# Tuning a nanobody against a Terrabacteria thioesterase

A glutamate on a helix, beside an exposed strand, was the landmark of this site on a thioesterase domain-containing protein from the Terrabacteria group. The binder was a nanobody, numbered here sequentially along its chain. Every structure, and every gain, loss or tie, was computed rather than measured.

Target: MVEGAFPFAIRQRVRFAETDLQGVVYYANYLVYAEVGRIAYLRELGVAYEDLTAQGLDFTIGEASVRYHAPLRFDEEFDVRVRVGTIRRVSWAFEYAIDRADGLRCADASTVQVILARPSQKAARIPQRLRAALAAA

Starting nanobody: QVQLVESGGGLVQAGGSLRLSCAASRSKYVFFRMGWYRQAPGKQRELVADIRSIGRTDYADSVKGRFTIARDNAKNTAYLQMNSLKPEDTAVYYCNANPLANSTEKLWGQGTQVTVSS

Structure prediction before any mutation:
């Protein structure tokens, strides 16, 4: 299981539509939970997604991974914890912990975000304001 | 069963300094926000200062330039350095925290008395 401090967390609740025939959260929806945490954390860092698009930039997910430890079920509360991982020239990682409200680790996740220049759709450098916010986090 | 453990209050002459501490016991998670409220006799409780896990701070106008809030995320501990204290700062100071960015759960310490004599 991923250890260490996560400076940010947001509480969520499993919705009916997120569960599968086996009565647990369908495995792919953990990436959607990660996305909720990612966007909220960028906003907390003062570098919201909207700020990027206003500068003619965007990002795409270049890599994603999830490791599953325990199921989540309909109507359970859980926390999406987010921290900054490796920062590179055009990309950075977020690491996630998805914990049930009682503290049980349900999943670990990671995503790599790659900055794109909007007109060309080519990889571009992380803007300095975003890089500084990620590094200070 | 997380508790906020407060320390650092006391009696001090006007112009003096005190440092308050607030530690979150039994938490393995970094708290989103930690801070202090104060309440003087016969008055409503008011925000003094708070600090987010990312270091962002807010201060009441009455304490700007005199008080500084800081935190140690590894220890889940916040500190309030109170300089140039005035008799008007006399109050019970309560540590307060929000564990999550969107938490409705709020944690309160038991309070510590700060008394500033003229």

## Arg52His

Predicted affinity was lower than for the starting design. The binder's Arg52, in CDR2, had lain against that glutamate, the target's Glu44, and formed a salt bridge with it. The mutant had no reliable pose, but histidine is shorter and mostly uncharged, so it probably could not replace the pairing.

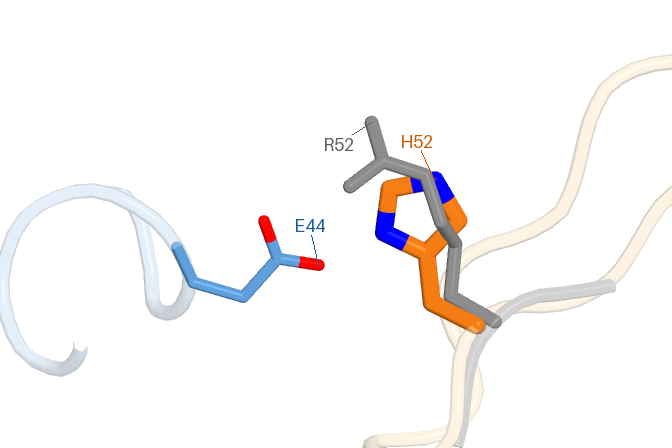
Arg52His beside Glu44, with the old side chain gray, the new one orange and target residues blue. In every panel, a dashed line is a polar contact in that particular model; the text counts only contacts that most of the models share.

## Arg56Pro

The modelled interface deteriorated. Arg56 in CDR2 had hydrogen-bonded to the backbone of the target's Glu44. Proline has no hydrogen-bond donor and restricts the loop, either of which might explain why no dependable pose emerged.

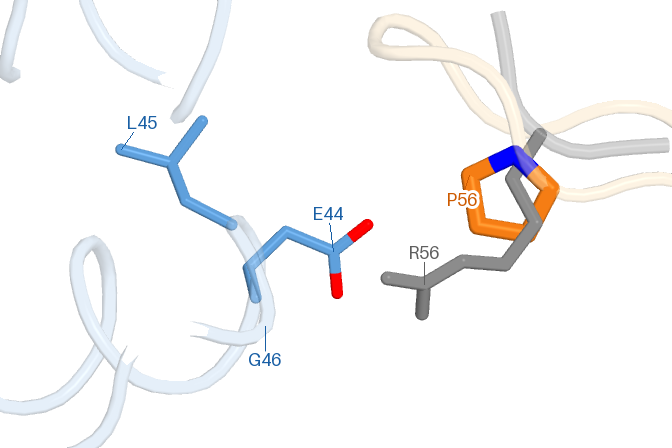
Arg56Pro near the target's Glu44, Leu45 and Gly46.

## Phe32Asn

This CDR1 mutant underperformed in silico. Phe32 had rested against the target's Phe8 and Glu44, spanning strand and helix. A small, polar asparagine presumably covered that surface poorly, though its placement was uncertain.

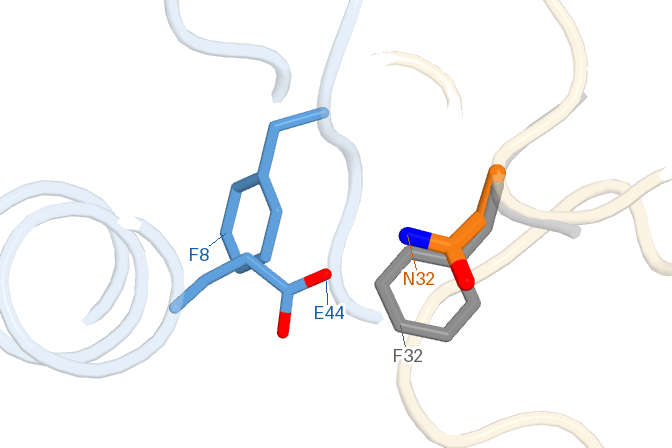
Phe32Asn with the target's Phe8 and Glu44.

## Ile54Phe

Phenylalanine came out behind in the prediction. Ile54 in CDR2 had touched Glu44 and Leu45 on the target helix. The mutant could not be placed reliably; a rigid ring may have been the wrong shape there.

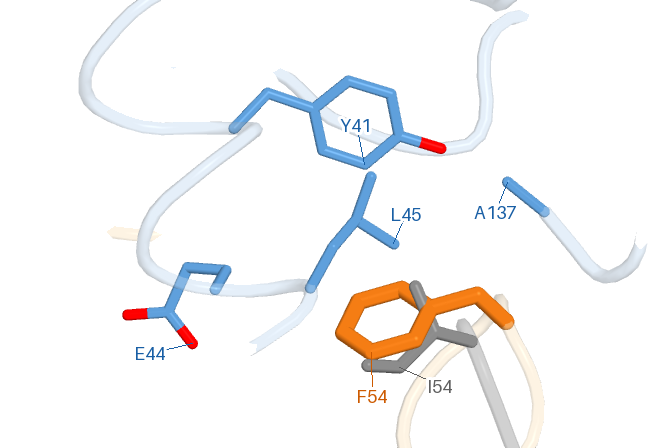
Ile54Phe among the target's Tyr41, Glu44, Leu45 and Ala137.

## Leu100Tyr

The modelled interface improved, and this mutant became the current lead. Leu100 in CDR3 had contacted the target's Ala9, Arg11 and Asp79. Tyrosine gave up Asp79, kept the other two and added a hydrogen bond to Arg11. A broad ring with a polar tip plausibly suited this partly charged surface.

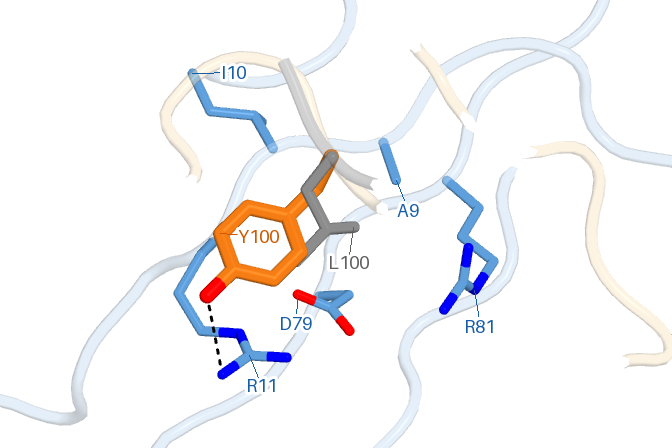
Leu100Tyr with the target's Ala9, Arg11, Asp79 and Arg81.

## Asn98Arg

Predicted affinity fell below that of the current lead. Neither asparagine nor arginine at this CDR3 position touched the target consistently, so the contacts left the result unexplained.

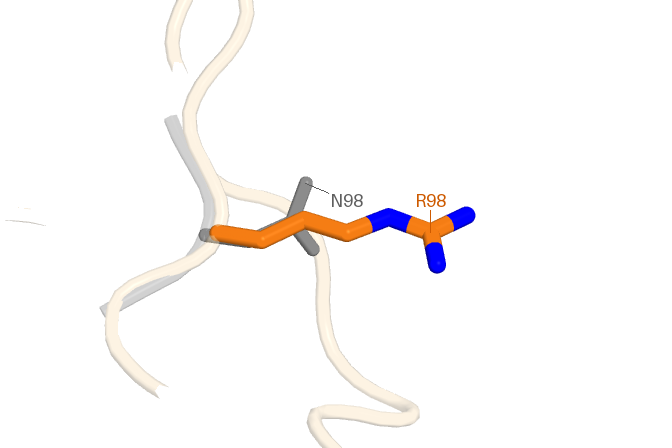
Asn98Arg, with no target residue close enough to be drawn.

## Ser53Leu

This change came out far behind in the prediction. Ser53 in CDR2 had sat against the target's Pro7 and hydrogen-bonded to its backbone. Leucine gave no trustworthy pose, probably because it removed the hydroxyl and added bulk at close quarters.

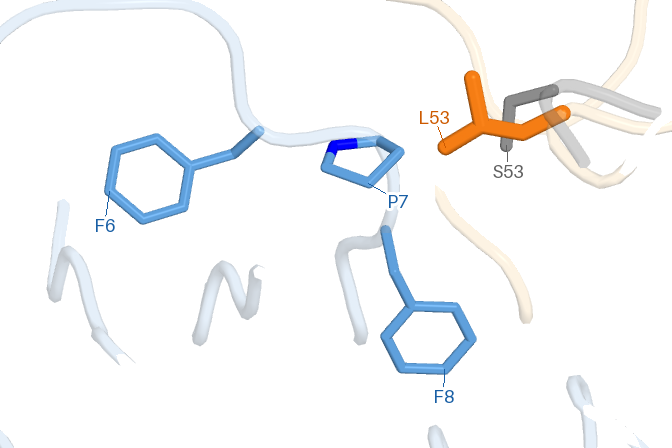
Ser53Leu laid onto the earlier design's pose, beside the target's Phe6, Pro7 and Phe8.

## Tyr100Asn

Asparagine underperformed the current lead in silico. It kept the target's Ala9 and hydrogen-bonded to Asp79, but lost both the packing and the hydrogen bond with Arg11. The binder's Val30 also lost touch with the target's Phe6. The new bond apparently did not make up for the smaller side chain.

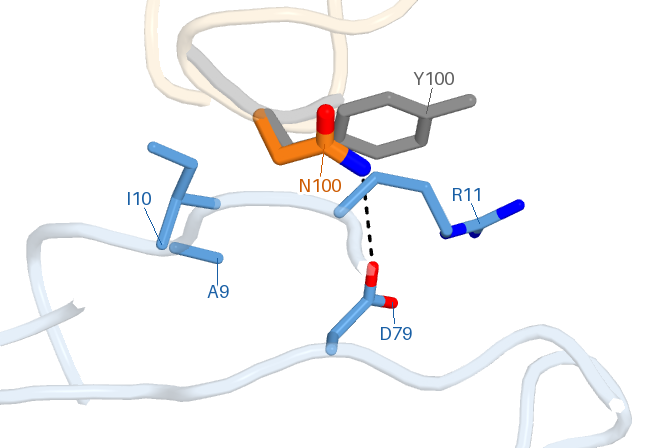
Tyr100Asn with the target's Ala9, Ile10, Arg11 and Asp79.

## Phe32Tyr

The modelled interface deteriorated. Tyrosine preserved the contacts with the target's Phe8 and Glu44 and added a hydrogen bond to Glu44, while the binder's Val30 lost contact with the target's Phe6. Accommodating the hydroxyl may have shifted CDR1 or cost more in lost hydration than the bond returned.

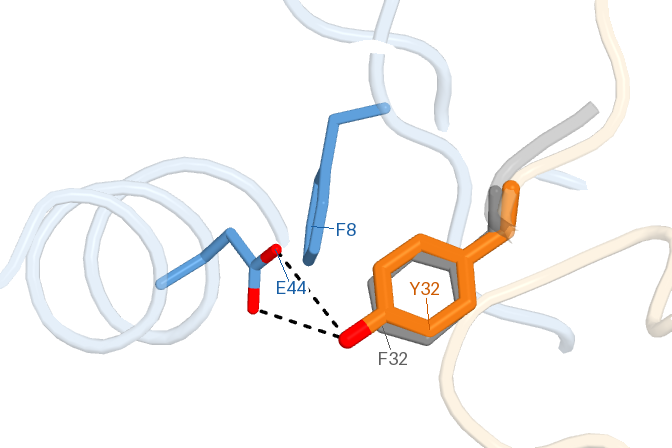
Phe32Tyr against the target's Phe8 and Glu44.

## Ala101Leu

Predicted affinity was lower with leucine. Ala101 in CDR3 had nestled against the target's Phe8 and made a backbone-to-backbone hydrogen bond with Ala9. The mutant's pose was uncertain, but such a close approach likely left little room for a larger side chain.

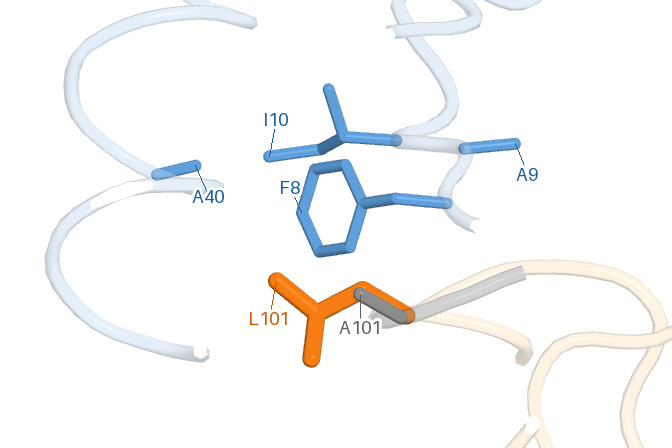
Ala101Leu near the target's Phe8, Ala9, Ile10 and Ala40.

## Tyr29Phe

This mutant underperformed by a wide margin in silico. Tyr29 in CDR1 had lain against the target's Arg81 and Asp99, hydrogen-bonding to the latter. Phenylalanine yielded no reliable pose. Since only the hydroxyl was removed, that group appeared important among these charged neighbors.

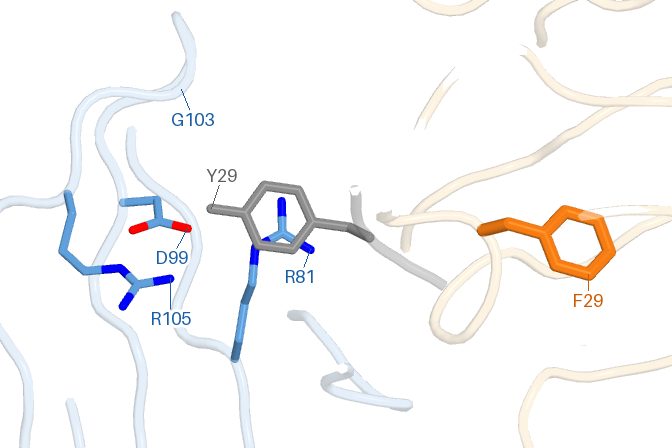
Tyr29Phe laid onto the earlier design's pose, near the target's Arg81, Asp99, Gly103 and Arg105.

## Ala101Pro

The modelled interface deteriorated sharply. Proline lacks a backbone NH and constrains the chain, so it may have disrupted alanine's pairing with the target's Ala9 and its fit against Phe8. No dependable pose was available to confirm this.

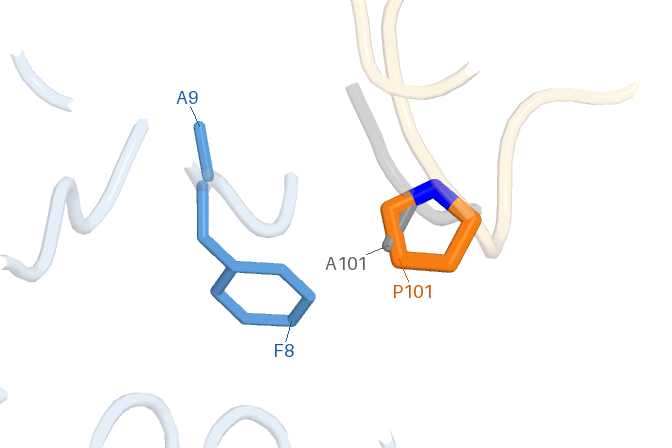
Ala101Pro beside the target's Phe8 and Ala9.

## Asn102Asp

Predicted affinity was much lower. Asn102 in CDR3 had contacted the target's Ile10 and Arg11 and hydrogen-bonded to the Arg11 backbone. Aspartate could not be placed with confidence. Despite the nearby positive charge, the position seemed to need a neutral amide, which can donate a hydrogen bond as a carboxylate cannot.

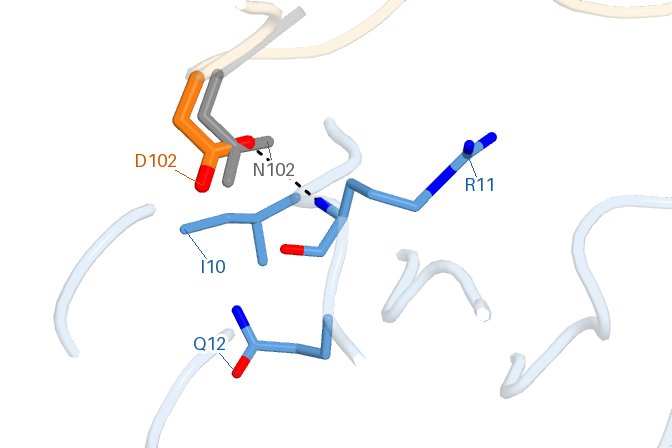
Asn102Asp with the target's Ile10, Arg11 and Gln12.

## Ile54Leu

Leucine came out far ahead in the prediction, and the change joined Tyr100 in the current lead. In the preceding lead, Ile54 had touched only the target's Glu44, whereas leucine reached Pro7, Tyr41, Glu44 and Leu45. Branching farther from the backbone probably let it fill this largely nonpolar patch better than isoleucine or a flat phenyl ring. The gain came even though the binder's Tyr100 lost its hydrogen bond to Arg11.

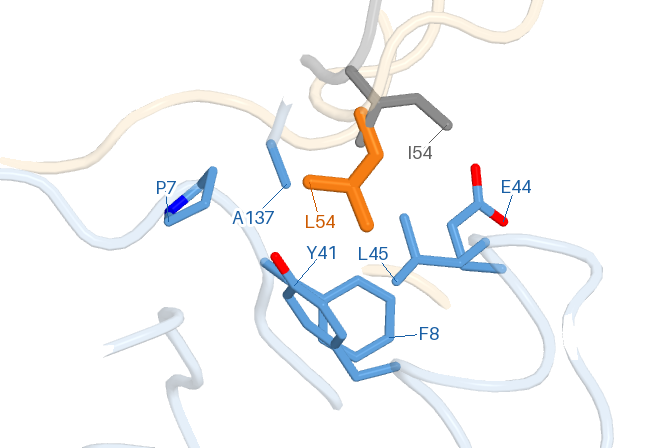
Ile54Leu among the target's Pro7, Tyr41, Glu44 and Leu45.

## Val30Trp

Tryptophan underperformed the current lead in silico. Val30 in CDR1 had by then touched only the target's Pro7, and tryptophan extended this to Ala5 and Phe6. The broader contact did not account for the decline.

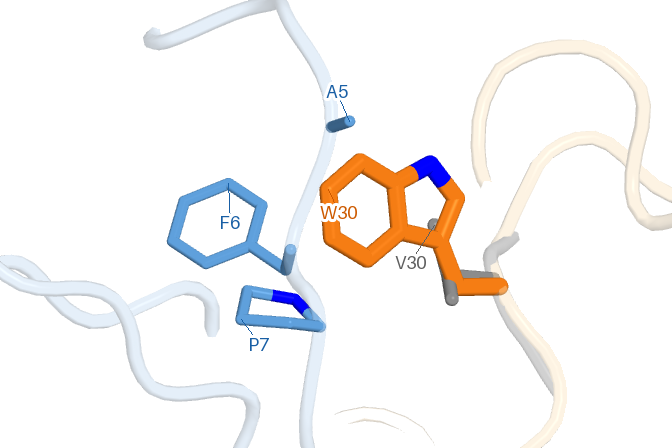
Val30Trp beside the target's Ala5, Phe6 and Pro7.

## Tyr100Lys

Predicted affinity dropped steeply. Tyrosine had rested on the target's Ala9 and Arg11. Lysine left Ala9, still touched Arg11 and formed a salt bridge with Asp79, but brought its positive charge close to Arg11 and Arg81. The binder's Ala101 gained contact with Ile10 and a backbone hydrogen bond to Arg11, while Asn102 stopped packing against Arg11. Repulsion and the loss of the ring probably outweighed these gains.

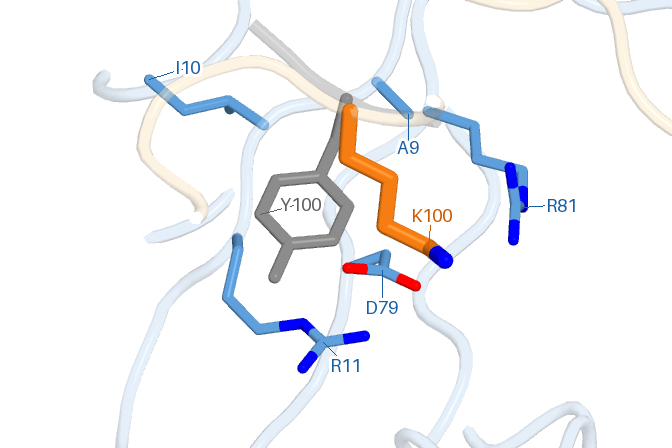
Tyr100Lys with the target's Ala9, Arg11, Asp79 and Arg81.

## The resulting design

The best design was Ile54Leu/Leu100Tyr, which came out far ahead of the start in the prediction, with a moderately confident interface. In its model, the binder's Lys28 also hydrogen-bonded to the backbone of the target's Gly103, while Tyr29 lay against Arg81 without its earlier bond to Asp99.

Final nanobody: QVQLVESGGGLVQAGGSLRLSCAASRSKYVFFRMGWYRQAPGKQRELVADIRSLGRTDYADSVKGRFTIARDNAKNTAYLQMNSLKPEDTAVYYCNANPYANSTEKLWGQGTQVTVSS

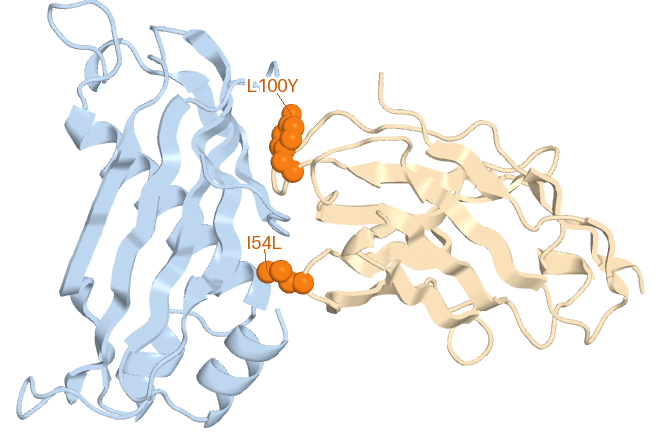
The final complex, with the target pale blue, the binder pale orange and the changed side chains as orange spheres.

## What this target wants from a binder

At the target helix, the predictions favored binder Arg52 pairing with Glu44, Phe32 spanning Phe8 and Glu44, and Leu54 filling the patch around Pro7, Tyr41 and Leu45. Along the target's Pro7 to Arg11 stretch, they favored small Ser53 and Ala101 and neutral Asn102, all hydrogen-bonding to backbone, with Tyr100 covering Ala9 and Arg11. They also preferred tyrosine, hydroxyl included, at binder position 29 beside the target's Arg81.

They disfavored extra bulk at binder positions 30, 53, 54 and 101, proline at 56 or 101, positive charge at 98 or 100, and negative charge at 102. An added hydrogen bond or salt bridge was not enough by itself to raise predicted affinity.